# Mutating a minibinder against a catechol 2,3-dioxygenase-like enzyme

The target was a catechol 2,3-dioxygenase-like lactoylglutathione lyase family enzyme.

Target sequence: MKTNDNDPFKDSAITTILVVSDILKSKDFYVDVLGAKIFREYGGDSLVLEFLGNWILLVTPGGPTEDKPEIHFAVTANTNIVSHSYTIRVKDCKRSYQILKERGADFITPPFIRGAESRCFFRDPDGHLFEISEFRG

Starting binder: GKLTEDEAFELAAALLEAAEENDSEDYSGVDEVMSEFPNKHSGAFIYLVQALILREQRRRRRRR

Folding the sequences together gives this model.
């Protein structure tokens, strides 16, 4: 049988789950440094944010569940290795860097300029990687 | 007394469905149950978070 519902994600939403070691520290960073908005808070161990049109669920570490019996949610042991990151296109990378740095973002370097591109990277408190980038065209 | 995970899920889901049926923006009952949820890594809890997100997204599209 073929139906109009061949899209398995019709009327769905995606939410990024980030594992954090300290919900209050992460709340301060995402809200006060990045300007995310709080959608919901639950019991000091779960926080739902909206950031630049994206939904982010912050959770503390947790072990397996019946539906993922050998899978743990954990913070990374090595922040020099990432399997994901965020890239944010900004209009003025130097200005965004200055503002974010003043608010407390942990930048790896100042903006690095190569041709028409300027970019730099910062980490959240648990090492989740963010890039801000500008491309003058 | 304290609710089991199944009782918490069924109560929160019923409150959410009632709010949707009444086109209500008051989710305080759902949020209270979810704040006391026994296991916030469970599929039941994640389902409720996503249900609240989806309702908010539908509400925003209607206001356009």
């Amino acid at each position: 049988m073929k139906t109009n519902d061949n899209d398995p994600f019709k009327d769905s939403a995606i939410t990024t789950i980030l594992v954090v070691s300290d919900i209050l520290k992460s709340k301060d960073f995402y809200v006060d440094v990045l300007g995310a908005k709080i959608f919901r808070e639950y019991g000091g161990d779960s926080l739902v944010l909206e950031f630049l049109g994206n939904w982010i669920l912050l959770v503390t570490p947790g072990g397996p569940t019946e539906d993922k019996p050998e899978i743990h949610f954990a913070v990374t042991a090595n922040t020099n290795i990432v399997s994901h990151s965020y890239t944010i296109r900004v209009k003025d990378c130097k200005r965004s860097y200055q503002i974010l740095k003043e608010r407390g973002a942990d930048f790896i370097t100042p903006p690095f300029i190569r041709g028409a591109e300027s970019r730099c990277f910062f980490r959240d408190p648990d090492g989740h990687l963010f890039e801000i980038s500008e491309f003058r065209g | 007394g304290k609710l089991t995970e199944d009782e918490a899920f069924e109560l929160a889901a019923a409150l959410l469905e009632a709010a949707e049926e009444n086109d209500s923006e008051d989710y305080s009952g759902v949020d209270e149950v979810m704040s006391e949820f026994p296991n916030k890594h469970s599929g039941a809890f994640i389902y409720l978070v996503q249900a609240l997100i989806l309702r908010e997204q539908r509400r925003r599209r209607r206001r356009r």

Every structure and binding effect described here was predicted by computation, not measured.

## Trial 1: Q57M

Predicted binding with Q57M improved. In the binder's third helix, Q57 had rested against target W55; methionine kept that contact and also reached target A13. A flexible, nonpolar side chain probably suited this hydrophobic patch better than an amide. Elsewhere, binder S35 picked up target Y42, while binder I53 lost target T15. Q57M entered the baseline.

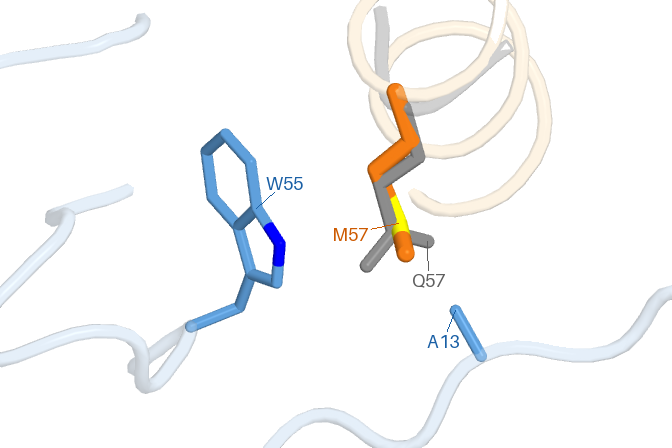
Q57M with the old side chain in gray, the new one in orange, and target A13 and W55 in blue. Each close-up shows one of several predicted models, with close polar atoms joined by dashes; the text follows the consensus of the predictions, so the two can differ.

## Trial 2: Q50Y, L54H, R60F

Once Q50Y, L54H and R60F were introduced, predicted binding became far weaker. Along helix 3, Q50 had hydrogen-bonded to the target's T15 and A13 backbone, L54 had touched target S12 and A13, and R60 had formed a salt bridge with target E50. Rings may have been poor substitutes here, but the variant could not be placed reliably, so its contacts were unknown. The baseline stood.

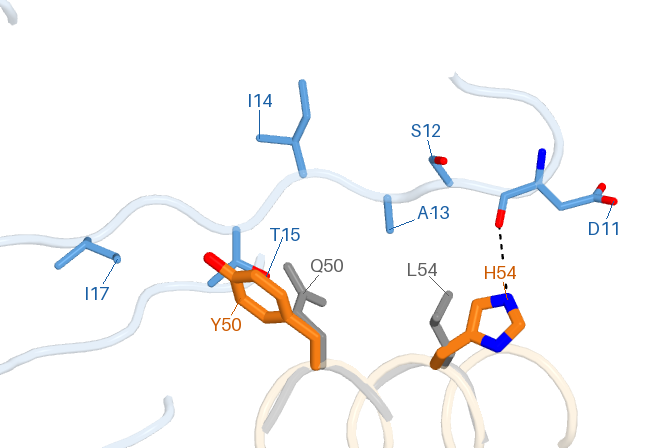
Q50Y and L54H beside target S12, A13 and T15.

## Trial 3: H41T

The predicted effect of H41T on binding was strongly favorable. In the loop before helix 3, histidine had contacted target G62 and F73 and hydrogen-bonded to the target's T60 backbone. Threonine gave up that bond but kept the packing, added target V59, and hydrogen-bonded through its own backbone to target K68.

Binder K40, I46 and V49 also gained contacts with target S46, I17 and L57, respectively, suggesting that the smaller residue let the binder settle more snugly. H41T joined the baseline.

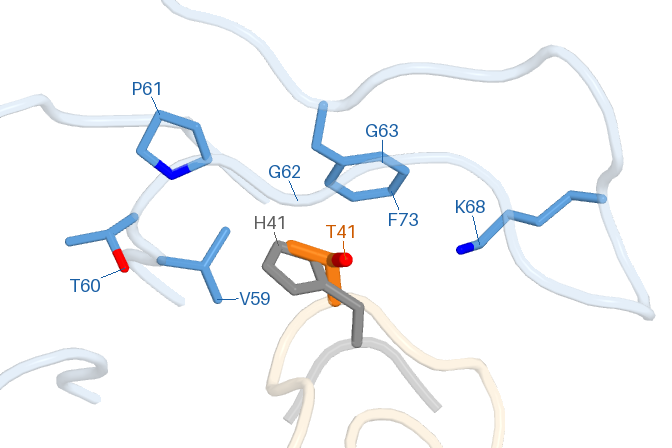
H41T among target V59, T60, G62, K68 and F73.

## Trial 4: I46V, I53Y, R60Q

The computed binding outlook for I46V, I53Y and R60Q was strongly negative. In helix 3, the shorter V46 kept target I17 but no longer reached target F73. I53 had nestled among target T15, F39, V48 and W55, whereas tyrosine met only target A13 and W55, perhaps being too large for the same spot. Q60 lost arginine's salt bridge to target E50 and its contact with target W55. Any of these losses could have mattered, and none of the mutations was kept.

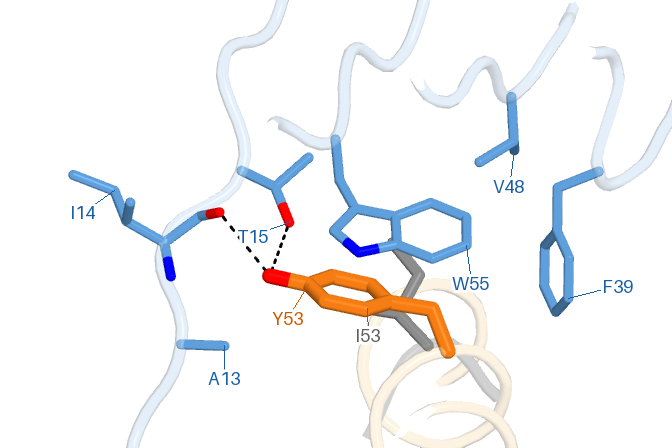
I53Y with target A13, T15, F39, V48 and W55.

## Trial 5: T41R, L52E, I53M

Modelled binding with T41R, L52E and I53M worsened sharply, leaving the baseline unchanged. No trustworthy arrangement of the complex emerged. Binder T41 had faced target V59 and F73, and binder L52 had faced target F39, so placing charges against nonpolar surfaces was a plausible problem. Methionine's share could not be separated out.

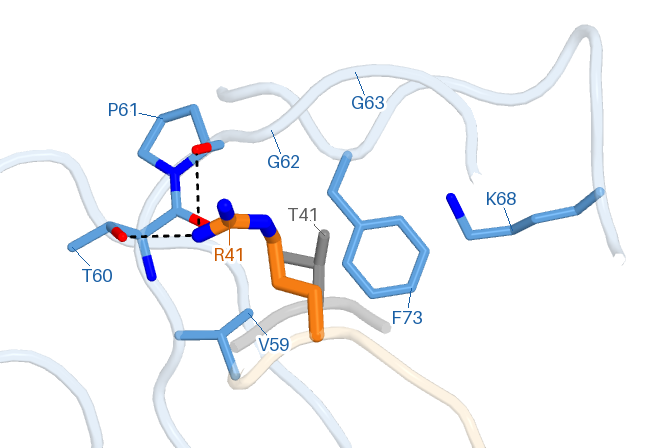
T41R near target V59, G62, K68 and F73.

## Trial 6: Y27T

Once Y27T was introduced, the design was predicted to bind neither more tightly nor more weakly. The binder's loop tyrosine had only grazed target R40, while threonine hydrogen-bonded to it. The new bond may have done little more than replace one with water. The mutation was not adopted in this trial.

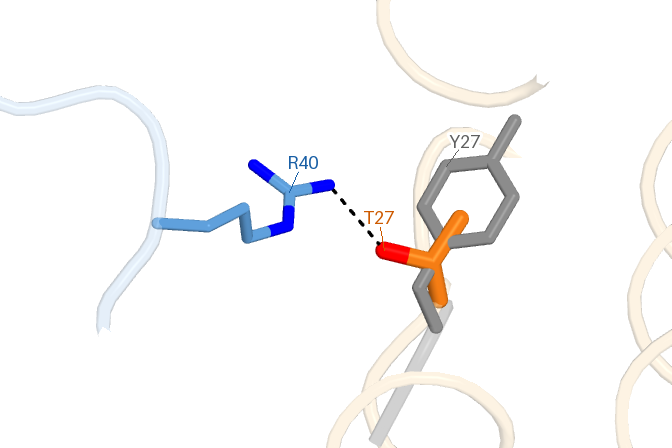
Y27T beside target R40.

## Trial 7: Y27T, S35D, R61A

Together, Y27T, S35D and R61A had a favorable predicted effect on binding. T27 again bonded to target R40. In helix 2, D35 did what serine had done, lying against target Y42 and hydrogen-bonding to the target's G43 backbone. Position 61, in helix 3, had no lasting target contact before or after.

Since Y27T alone had been neutral, the gain presumably required at least one of the other mutations, but the contacts did not explain it. All three entered the baseline.

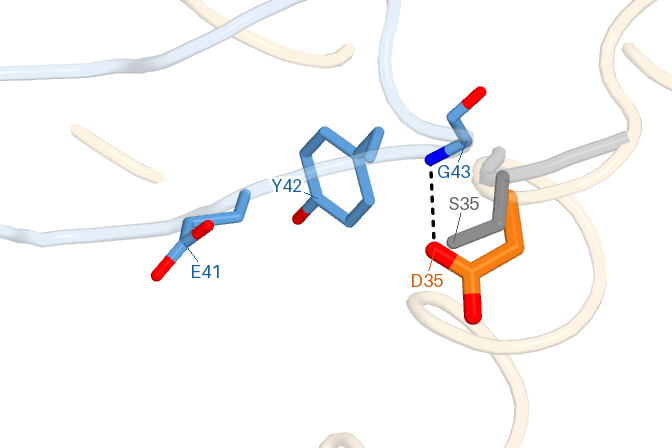
S35D with target E41, Y42 and G43.

## Trial 8: I53N

The modelled binding outlook for I53N was negative. Asparagine hydrogen-bonded to target T15 and still touched target W55, but lost isoleucine's packing against target F39 and V48. Nearby, binder E56 gained contact with target W55 as binder R60 lost it. A polar bond apparently could not make up for the missing hydrophobic contact, and I53 stayed.

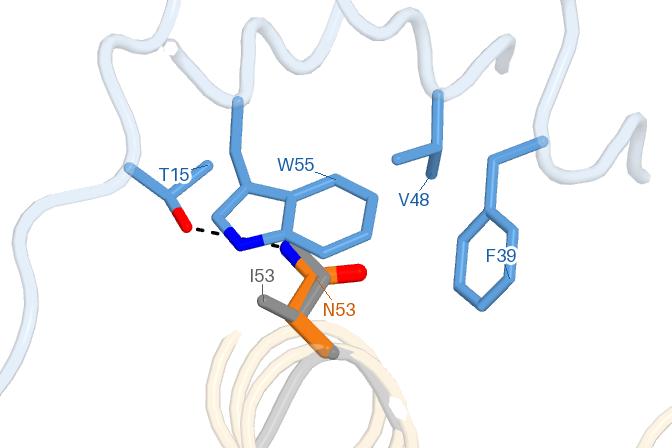
I53N among target T15, F39, V48 and W55.

## Trial 9: K40F

Predicted binding with K40F held steady. This loop lysine had lain against target Y42, D45 and S46, forming a salt bridge with the aspartate. Phenylalanine kept those neighbors and added target G43, so extra packing may have offset the lost charge pair. The baseline retained K40.

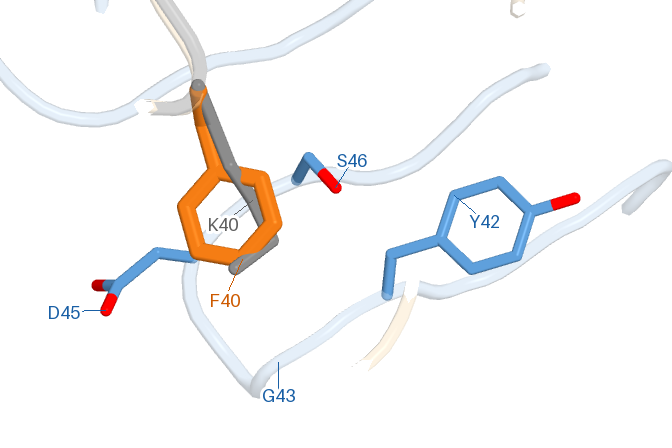
K40F with target Y42, G43, D45 and S46.

## Trial 10: D35Y, T41I, I53K

With D35Y, T41I and I53K in place, the design became a far weaker predicted binder and was dropped. Y35 lost the hydrogen bond to the target's G43 backbone. I41 preserved threonine's packing but not its backbone bond to target K68. K53 bonded to the target's T15 and I14 backbone while abandoning target F39 and V48, much as asparagine had. Binder I46 also lost target F73, and binder M57 and R60 lost target W55. No single mutation could be blamed.

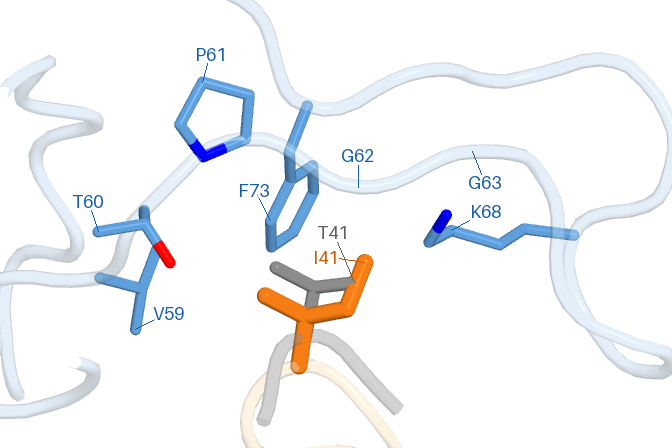
T41I near target V59, G62, K68 and F73.

## Trial 11: E56D

E56D had essentially no predicted effect on binding. Both acids leaned on target F39 from helix 3, suggesting that this contact tolerated a shorter side chain. E56 remained in the baseline.

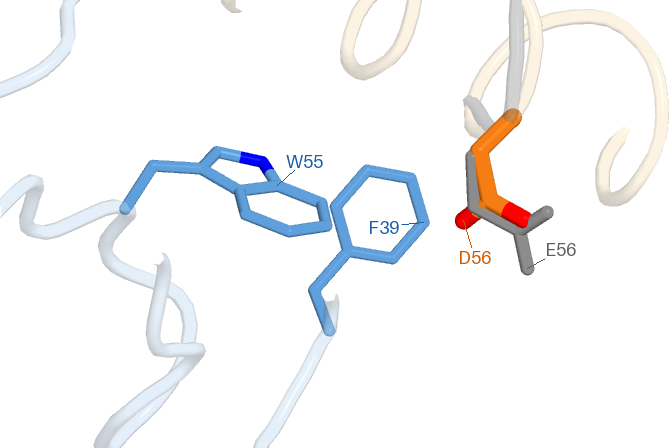
E56D beside target F39 and W55.

## Trial 12: D31S, Q50N, R60Y

For D31S, Q50N and R60Y, the computed binding outlook was strongly negative. In helix 2, D31 had made a salt bridge with target R40 and a hydrogen bond to target Y42; serine hardly reached either. N50 still bonded to target T15 but missed the target's A13 backbone, possibly for lack of length. Y60 kept neither of arginine's partners, target E50 and W55. The combined losses probably outweighed a new contact between binder L54 and target S12. The baseline stood.

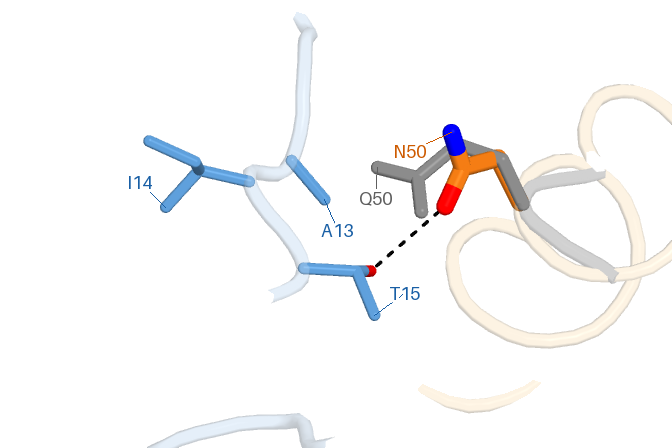
Q50N with target A13, I14 and T15.

## Trial 13: D31F, V49I, E56Q

Expected binding with D31F, V49I and E56Q worsened greatly, and the set was discarded. Without a reliable model of the complex, only the old contacts offered clues. Phenylalanine could not reproduce binder D31's salt bridge to target R40, and I49 might have crowded the place where valine met target V48 and L57. Q56 removed a charge beside target F39, with unknown effect.

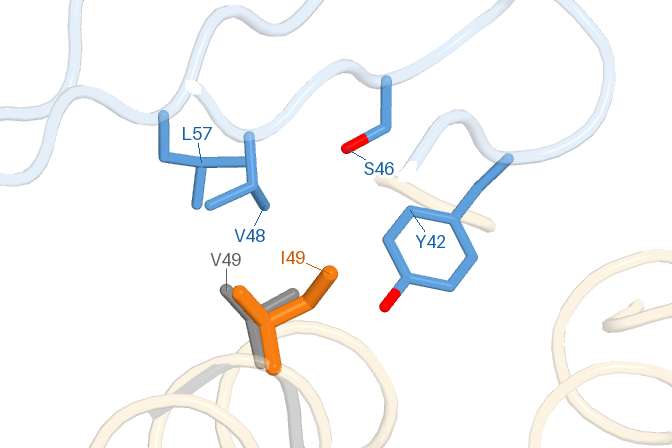
V49I near target Y42, S46, V48 and L57.

## Trial 14: D35Q

After D35Q was introduced, predicted binding was neither tighter nor weaker. Glutamine kept the contact with target Y42 and the bond to the target's G43 backbone, adding some packing on that glycine. Serine, aspartate and glutamine had all supplied this bond, so a negative charge seemed unnecessary. D35 stayed.

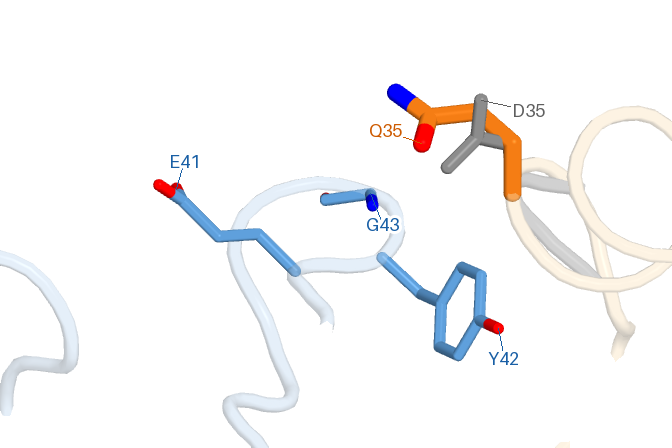
D35Q beside target E41, Y42 and G43.

## Trial 15: V33I, M34L, T41F

The computed effect of V33I, M34L and T41F on binding was strongly unfavorable. Little changed in helix 2: position 33 stayed off the target, and L34 touched target Y42 as methionine had. F41 reached target P61 and G63 but lost the backbone bond to target K68.

Binder K40 shifted from target Y42 toward target V59 and T60, while binder F45 and I46 lost target S46 and I17, respectively. The bulky ring may have displaced its neighbors, though it was not tested alone. The baseline was unchanged.

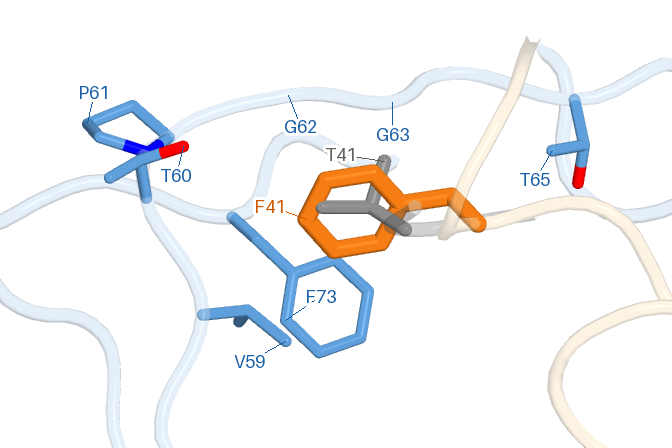
T41F among target V59, P61, G62, G63 and F73.

## Trial 16: T41Y, G43Q, Q50T

The predicted binding outlook for T41Y, G43Q and Q50T was strongly negative. The variant had no dependable placement on the target and was not kept. Binder T41 and G43, the latter early in helix 3, had bonded through their backbones to target K68 and D67, respectively. Larger side chains might have obstructed that close approach, while T50 may have been too short to replace glutamine's hydrogen bonds.

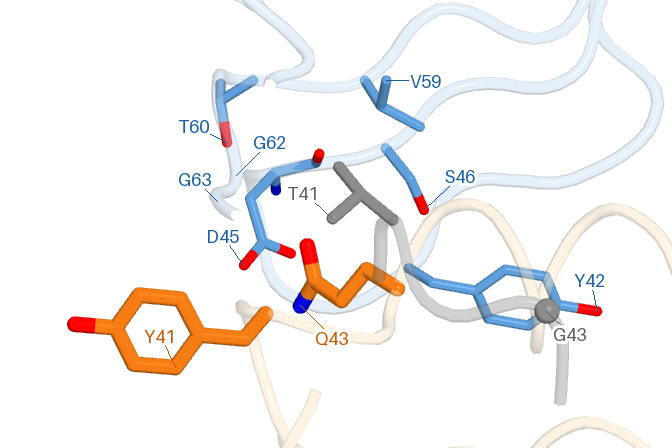
T41Y and G43Q, laid onto the earlier design's pose, near target Y42, D45, S46, V59 and G62.

## Trial 17: F45N

Predicted binding with F45N worsened sharply. From helix 3, phenylalanine had pressed against target Y42 and S46, whereas asparagine found no stable partner. The salt bridge from binder K40 to target D45 also disappeared, as did the backbone bond from binder T41 to target K68, although binder L54 gained target S12. The ring probably helped seat the adjacent loop as well as providing its own packing. F45 stayed.

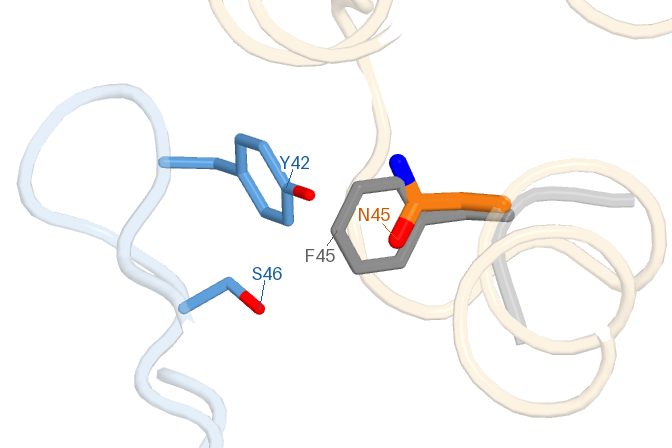
F45N beside target Y42 and S46.

## The best design and what the predictions favor

The best design came from trial 7 and carried Y27T, S35D, H41T, Q57M and R61A. It was predicted to bind far better than the start, with a confidently modelled interface.

Final binder: GKLTEDEAFELAAALLEAAEENDSEDTSGVDEVMDEFPNKTSGAFIYLVQALILREMRRRARRR

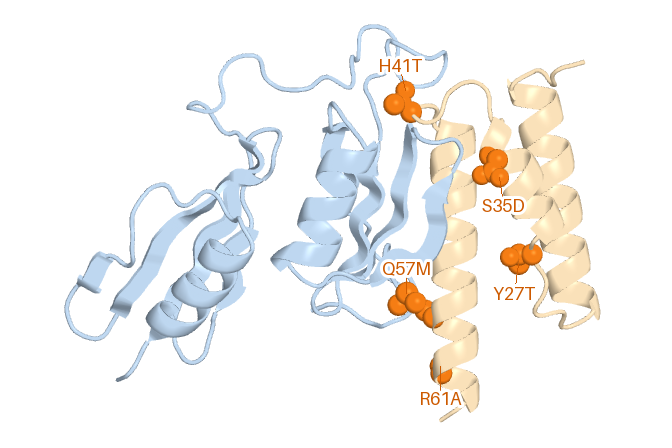
The final complex, with the target pale blue, the binder pale orange, and side chains that differ from the start as orange spheres.

The predictions favor a nonpolar face on binder helix 3: F45 against target Y42, I53 against target F39, V48 and W55, and M57 against target A13 and W55. They also favor a small threonine at binder position 41, with its backbone bonded to target K68. Single mutations supported each of these choices. Binder I46, V49 and L52 extended the nonpolar face, but were changed only in combinations.

Around that face, the models favor binder D31 paired with target R40, binder R60 paired with target E50, and binder Q50 bonded to target A13 and T15, again on evidence from combined mutations. Binder positions 27, 35, 40 and 56 each tolerated the single substitution tried.

The predictions argue against small polar replacements at binder positions 45 and 53 and, less directly, against bulk at 41, a charge or ring at 53, and loss of the salt bridges at 31 and 60.